Designing a nanobody against a bacterial DUF4911 domain-containing protein

The target is a bacterial DUF4911 domain-containing protein: MKPEAPGVPVEAGAPFTVESVGSDQLVRLHFFVPRAAVSTTRFILEGYDHLGVQTSEPGSSHVTWTVPAALRPDAEALLADLLTRLR

The starting binder is a nanobody, numbered sequentially along its chain: QVQLVESGGGLVQAGGSLRLSCAASGFTFPIEAMAWYRQAPGKEREWVAAIDVDSGTTRYADSVKGRFTISRDNAKNTVYLQMNSLKPEDTAVYYCNVLVLLGGLSADNYWGQGTQVTVSA

Structure prediction before any mutation:
């Protein structure tokens, strides 16, 4: 039995969420990073040919990666690694 | 010492409204953003809405745009989710999340315990 504590995550897992779009042909991965790190996440994604596209509002910590559904496992692995390095 | 206290969940009929609150306290590092997520039985957790603390910029998932409004009370470090025109599909446990800056590019997330929202037909 796990102890209850304020601010404890509901379950252990990746700090991002996935949304199916485009009749399930695309997925959006939603995640949050410091505003200072947004250009770094874009640079890293662009280093992986044809993996996906990053969008974000100017000055926002909310980032979205839009990727083909077939590449979801690759995108999730990259993002999980990236977010771990930013901790 | 760190606390995220969610409230405002409950049972409501379709078309109804609810207002969720999440009060954040005890944080010694700056909060960069606050967000709401939800998870329905048998489904993956999904992002719902977020607000950037400095700019007040808001973002919404497509499924809730026009129906939900996120807002923040700067004086109390509290975030709200006003949920209007509720549908049975909105039934889920709603979680508050804060992104905390640790310095440089480093950050961490804190999650609340969740509050149940049930929308009956």
């Amino acid at each position: 039995m796990k102890p209850e504590a304020p601010g404890v995550p509901v379950e252990a897992g990746a700090p991002f969420t996935v949304e199916s779009v485009g009749s399930d042909q695309l997925v959006r991965l939603h995640f949050f990073v410091p505003r200072a790190a947004v250009s770094t996440t874009r640079f890293i994604l662009e280093g992986y040919d044809h993996l996906g596209v990053q969008t974000s509002e100017p000055g926002s910590s909310h980032v979205t990666w839009t990727v083909p559904a077939a590449l979801r496992p690759d995108a999730e692995a990259l993002l999980a690694d990236l977010l771990t390095r930013l901790r | 010492q760190v606390q995220l206290v969610e409230s405002g969940g409950g049972l409501v009929q379709a078309g109804g409204s609810l207002r969720l609150s999440c009060a954040a306290s005890g944080f010694t590092f700056p909060i960069e953003a606050m967000a709401w997520y939800r998870q329905a039985p048998g489904k993956e957790r999904e992002w719902v809405a977020a607000i950037d603390v400095d700019s007040g910029t808001t973002r919404y998932a497509d499924s809730v745009k026009g129906r939900f409004t996120i807002s923040r009370d700067n004086a109390k470090n509290t975030v709200y989710l006003q949920m209007n025109s509720l549908k049975p599909e909105d039934t889920a446990v709603y979680y508050c999340n804060v992104l905390v800056l640790l310095g440089g590019l480093s950050a961490d997330n804190y999650w609340g315990q969740g509050t149940q929202v049930t929308v009956s037909a």

All structures and binding outcomes here are predicted by computation, not measured.

Given glycine in place of Asp108 and glutamine in place of Tyr110, the model expects much weaker binding. In the binder's CDR3 loop, Asp108 forms a salt bridge with target Arg87, while Tyr110 has no regular partner. The variant cannot be placed reliably, so the lost charge pair is only a plausible cause. The starting sequence remains the working design.

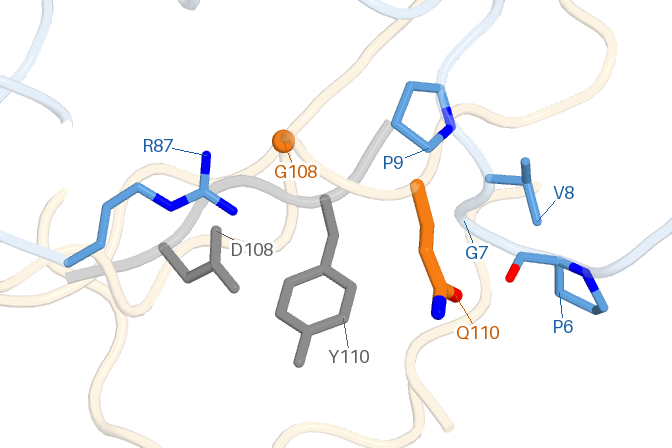
Gly108 and Gln110 overlaid on the earlier pose near target Pro9 and Arg87, with old side chains gray, new ones orange and target residues blue. The close-ups each come from a single predicted structure, whose polar contacts are dashed; a bond that most other predictions lack is treated as absent in the text.

When you put glutamate in place of Asp54 and serine in place of Gly104, predicted affinity rises. The binder shifts: Glu54 in CDR2 rests against target Arg35 without the former salt bridge, and Ser104 grazes target Pro34 and Ala36. These contacts do not clearly explain the gain. This becomes the working design.

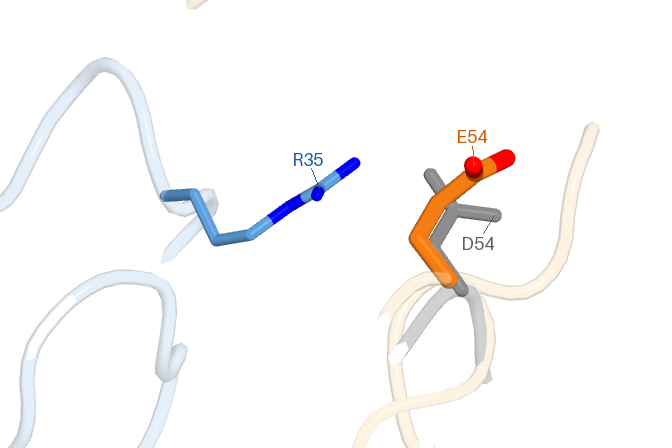
Glutamate in place of Asp54, beside target Arg35.

With leucine in place of Glu32 and threonine in place of Asp52, modelled binding appears greatly diminished. Glu32 in CDR1 holds target Arg35 by a salt bridge and a hydrogen bond to its backbone, while Asp52 in CDR2 hydrogen-bonds to target Ser60 and Ser61. No dependable pose emerges, probably because this polar network needs at least one of the carboxylates.

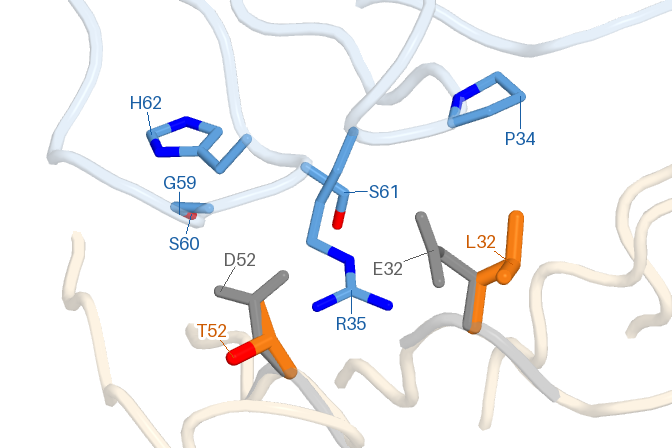
Leu32 and Thr52 overlaid on the earlier pose near target Arg35, Ser60 and Ser61.

For aspartate in place of Glu32 and tyrosine in place of Ala107, the predicted verdict is a weaker binder. The shorter Asp32 keeps the salt bridge to target Arg35 but trades that residue's backbone for target Ser61, which binder Asp52 now holds less fully. Tyr107 in CDR3 lies against target Pro34, Leu86 and Arg87, yet loses alanine's backbone hydrogen bond to Leu86. Any of these losses could matter.

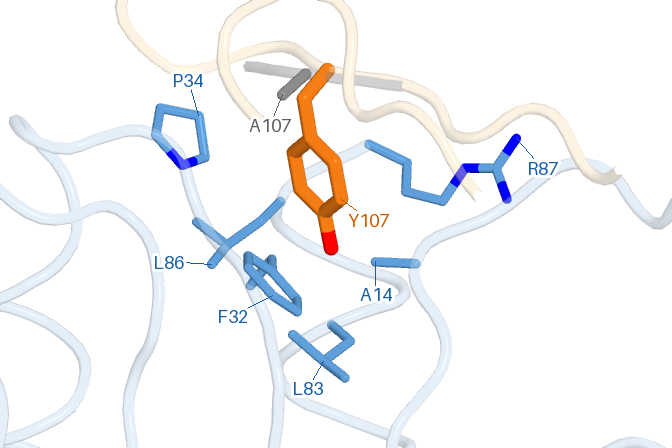
Tyrosine in place of Ala107, near target Pro34, Leu86 and Arg87.

Given threonine in place of Ser104 and tyrosine in place of Leu105, the model expects essentially unaltered binding. Position 104 still only brushes the target, and Tyr105 covers target Ala36 and Ala37 as leucine does. Extra bulk seems to add nothing on this helix, and neither mutation is kept.

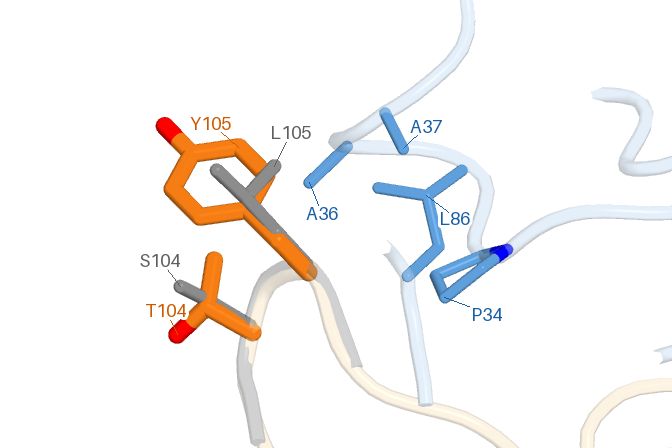
Binder Thr104 and Tyr105, near target Pro34, Ala36 and Ala37.

When you put threonine in place of Ala50 and asparagine in place of Arg59, predicted affinity falls. In CDR2, position 50 moves from target Phe32 to His62, and position 59 exchanges target Glu57 and His62 for a hydrogen bond to Ser60. Binder Ala35 and Tyr37 pick up target Phe32, apparently without making up the difference.

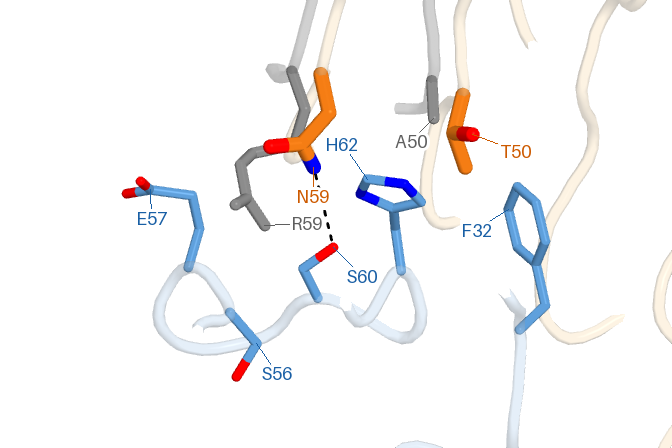
Binder Thr50 and Asn59, near target Phe32, Glu57, Ser60 and His62.

In the presence of glutamine in place of Glu32 and isoleucine in place of Ala107, modelled binding appears sharply reduced. Ile107 retains alanine's contacts, but neutral Gln32 leaves target Arg35 for Val33 and Ser61. The pose shifts, and binder Glu54 also loses that arginine. The missing charge at position 32 is a plausible cause, though the two mutations are not tested apart.

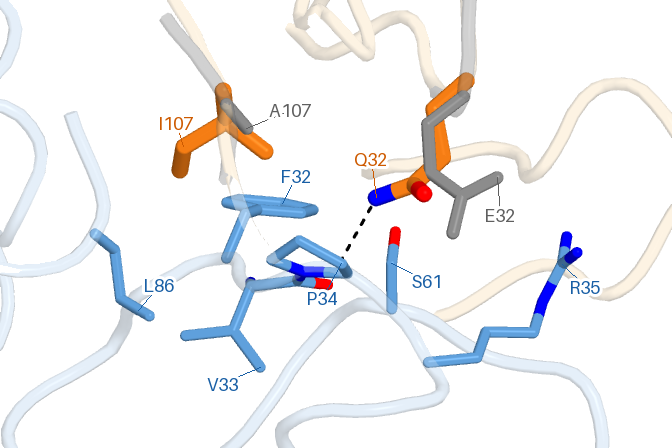
Binder Gln32 and Ile107, near target Val33, Arg35, Ser61 and Leu86.

For glutamate in place of Asp52 and arginine in place of Ala107, the prediction is a severely impaired binder. Its placement is uncertain. Glutamate may be too long for aspartate's bonds to target Ser60 and Ser61, and arginine may crowd target Pro34 or be repelled by Arg87.

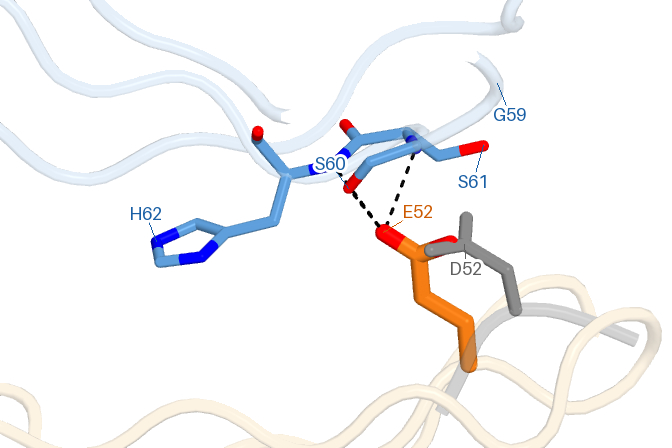
Glutamate in place of Asp52, near target Ser60 and Ser61.

Given glycine in place of Glu32 and proline in place of Leu105, the model expects far poorer binding. It finds no convincing complex. Glycine cannot form a salt bridge with target Arg35, and proline may distort the stretch of CDR3 that lies on target Ala36 and Ala37.

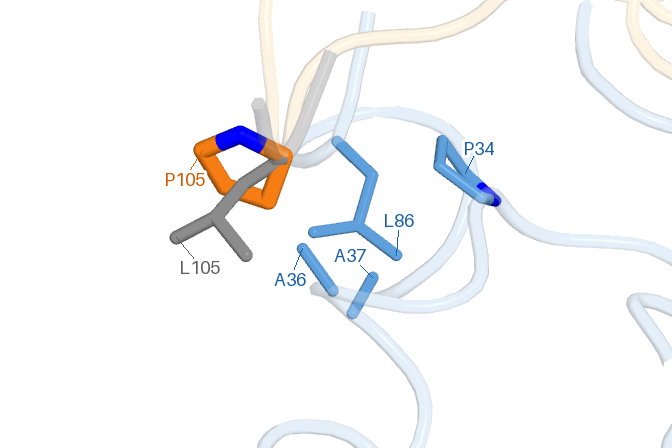
Proline in place of Leu105, near target Ala36 and Ala37.

When you put aspartate in place of Ser55 and alanine in place of Ser104, predicted affinity falls steeply. Before and after, position 55 only skims target Gly59, and position 104 skims target Pro34 and Ala36. Binder Trp111 loses contact with target Pro15, but the contacts hardly explain so large a drop.

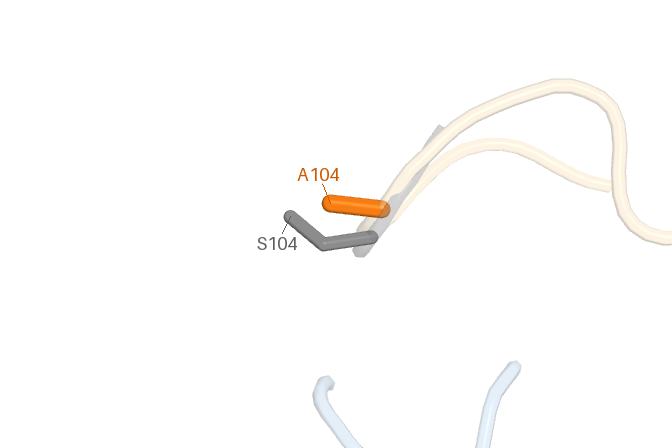
Alanine in place of Ser104, with no target residue near enough to draw.

With glutamate in place of Asp52 and tyrosine in place of Leu99, modelled binding appears much diminished. Leu99 in CDR3 sits against target Phe32 and Val33, where a tyrosine ring may not fit. Neither design with Glu52 docks reliably, which suggests that the target serines need the shorter acid, although each design carries a second mutation.

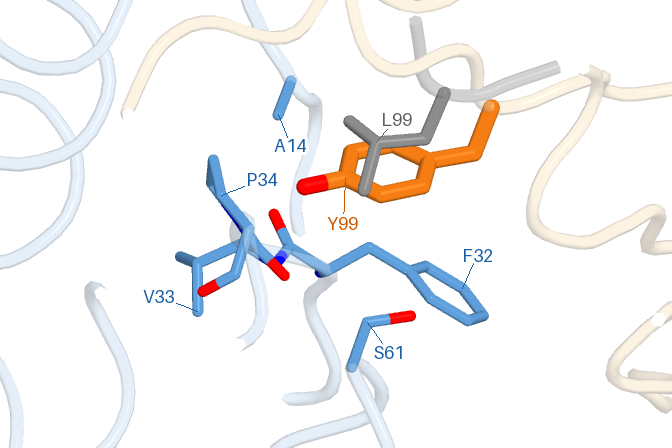
Tyrosine in place of Leu99, near target Phe32, Val33 and Pro34.

For asparagine in place of Ser55 and glutamine in place of Leu105, the computed verdict is an improved binder. Asn55 turns a glancing contact into a hydrogen bond with the backbone of target Gly59. Gln105 still covers target Ala36 and Ala37, and adds hydrogen bonds to Thr40 and the Ala36 backbone, which leucine's side chain cannot make. Either amide may supply the gain, and both enter the working design.

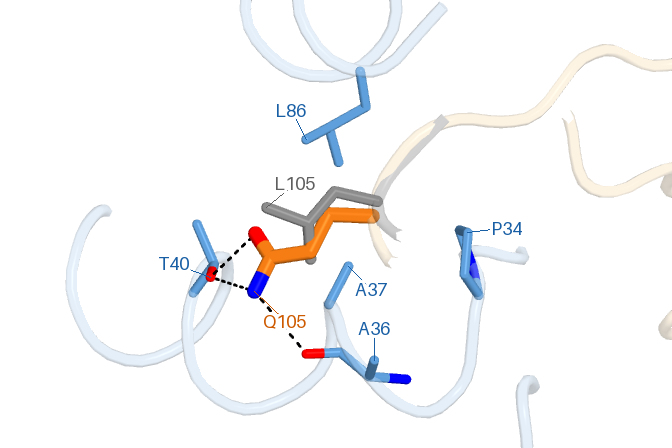
Glutamine in place of Leu105, near target Ala36, Ala37 and Thr40.

Given arginine in place of Ser104 and tryptophan in place of Ser106, the model expects a large loss of binding. In the working design, Ser104 lightly touches target Pro34, Ala36 and Ala37, and Ser106 hydrogen-bonds to the backbone of target Leu86. The variant has no trustworthy pose, perhaps because the loop lacks room for such large side chains.

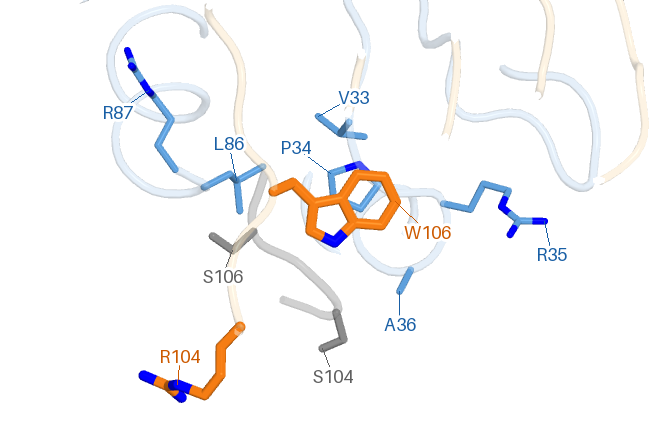
Arg104 and Trp106 overlaid on the earlier pose near target Pro34, Ala36 and Leu86.

When you put serine in place of Ala33 and phenylalanine in place of Leu102, predicted affinity rises. The Ser33 hydroxyl bonds to target Ser61, which alanine only grazes. Leu102 scarcely reaches target Arg87, whereas Phe102 rests on Lys2 and Pro3 at the target's N-terminus. Binder Val2 and Tyr110 also close in on that proline. Both sites may contribute, and the working design takes both mutations.

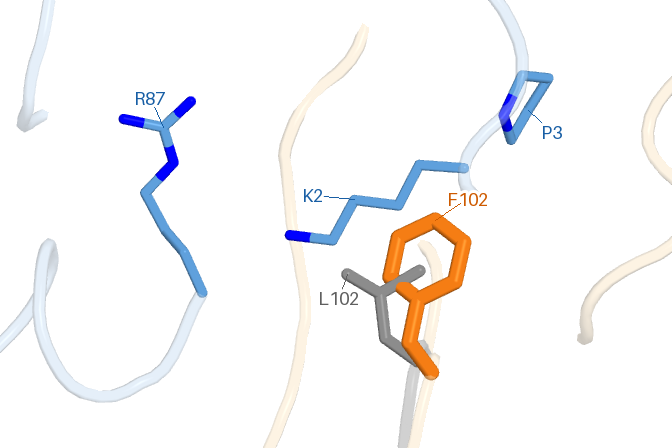
Phenylalanine in place of Leu102, near target Lys2, Pro3 and Arg87.

With threonine in place of Leu99 and serine in place of Phe102, modelled binding appears drastically weakened. Small polar residues replace the hydrophobic ones that cover target Phe32 and Val33 and the target's N-terminus. Lost packing is a reasonable inference, but the new complex is too uncertain to confirm it.

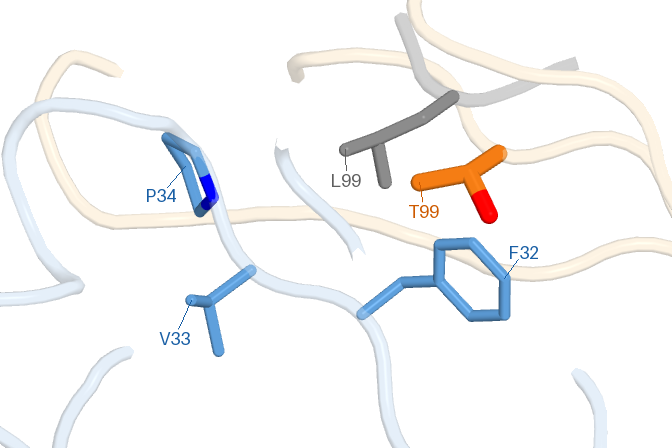
Threonine in place of Leu99, near target Phe32, Val33 and Pro34.

For leucine in place of Gln105 and glycine in place of Ser106, the prediction is a far weaker binder. No reliable pose is found. Leucine cannot keep glutamine's hydrogen bonds to target Ala36 and Thr40. Ser106 now only brushes the target, so glycine may act by loosening the loop.

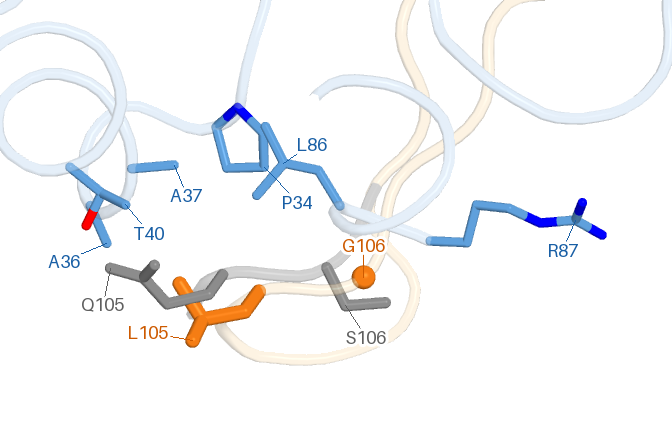
Binder Leu105 and Gly106, near target Ala36, Thr40 and Leu86.

Given isoleucine in place of Thr57 and glutamate in place of Gln105, the model expects improved binding. Thr57 in CDR2 has no consistent partner, while Ile57 leans on target Gly59. Glu105 gives up the bond to the backbone of target Ala36, but covers Ala36 and Ala37 and still hydrogen-bonds to Thr40. The gain may come from new packing or from negative charge near the start of a helix. Both mutations join the working design.

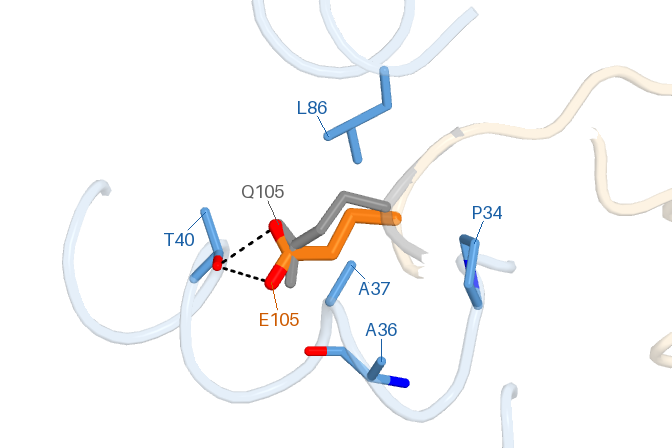
Glutamate in place of Gln105, near target Ala36, Ala37 and Thr40.

When you put leucine in place of Glu105 and glycine in place of Ser106, predicted affinity falls. Leu105 stays on target Ala36 and Ala37 but loses the hydrogen bond to Thr40, and position 106 no longer grazes target Arg87. Binder Tyr110 gains target Val8, which apparently cannot offset the missing bond or a more flexible loop.

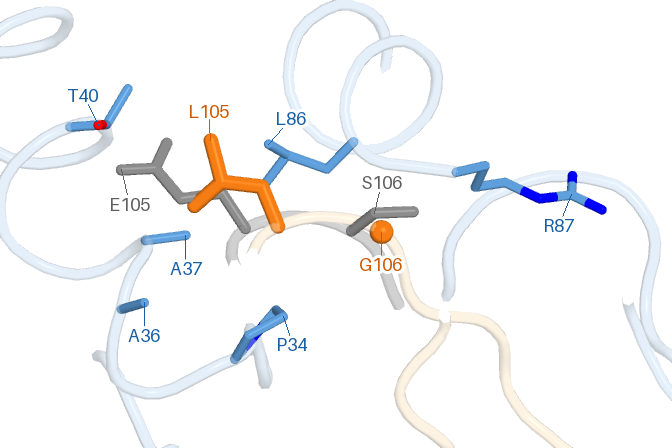
Binder Leu105 and Gly106, near target Ala37, Thr40 and Arg87.

With leucine in place of Phe102 and tryptophan in place of Glu105, modelled binding appears diminished. Leu102 lets go of target Lys2 and Pro3, and Trp105 lies against target Ala37 and Thr40 without glutamate's hydrogen bond. Either loss could explain the decline.

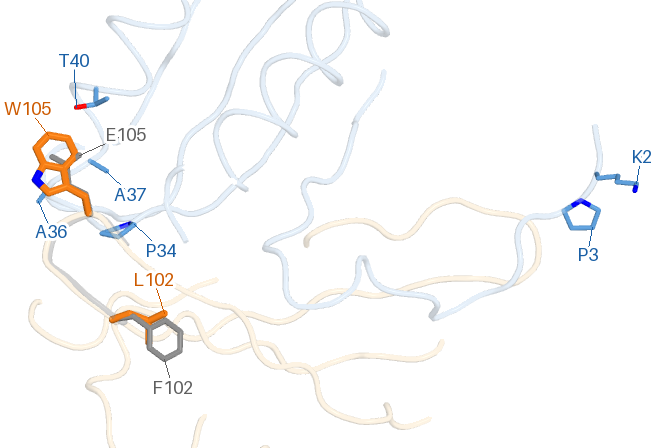
Binder Leu102 and Trp105, with target Lys2, Pro3, Ala37 and Thr40.

The best design overall carries the mutations to Ser33, Glu54, Asn55, Ile57, Phe102, Ser104 and Glu105. Its interface is modelled with confidence, and it is predicted to bind far better than the starting nanobody.

Its sequence is: QVQLVESGGGLVQAGGSLRLSCAASGFTFPIESMAWYRQAPGKEREWVAAIDVENGITRYADSVKGRFTISRDNAKNTVYLQMNSLKPEDTAVYYCNVLVLFGSESADNYWGQGTQVTVSA

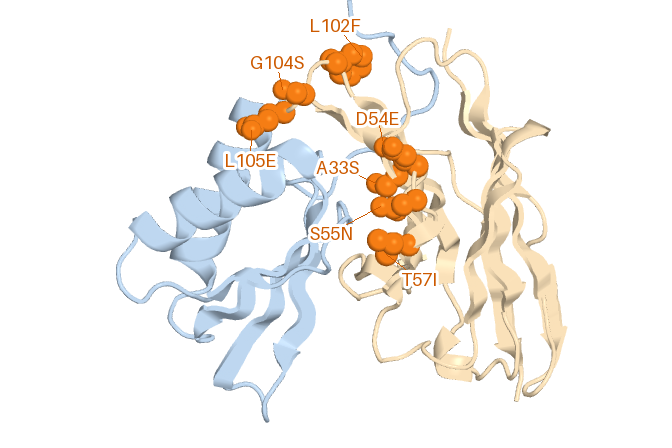
The whole final complex, with the target pale blue, the binder pale orange and the side chains that differ from the start as orange spheres.

The predictions favor a binder that meets this target's arginines with acids: Glu32 and Glu54 at target Arg35, and Asp108 at target Arg87. Along the target loop from Glu57 to Ser61, they favor short hydrogen-bonding residues at binder Ser33, Asp52 and Asn55, with hydrophobic Ile57 and positively charged Arg59 alongside. Target Phe32 is covered by the binder's nonpolar Trp47, Ala50 and Leu99.

In CDR3, the predictions favor an aromatic ring at 102 for the target's N-terminus, and glutamate or glutamine at 105 to cover the helix while bonding to target Thr40. Small residues suit the positions around it, with serines at 104 and 106 and an alanine at 107 whose backbone bonds to target Leu86. The changes to avoid are replacing binder Glu32, Asp52 or Asp108, resizing Leu99, and putting glycine, proline or more bulk into positions 104 to 107. Because the mutations all come in pairs, each single-position preference remains an inference.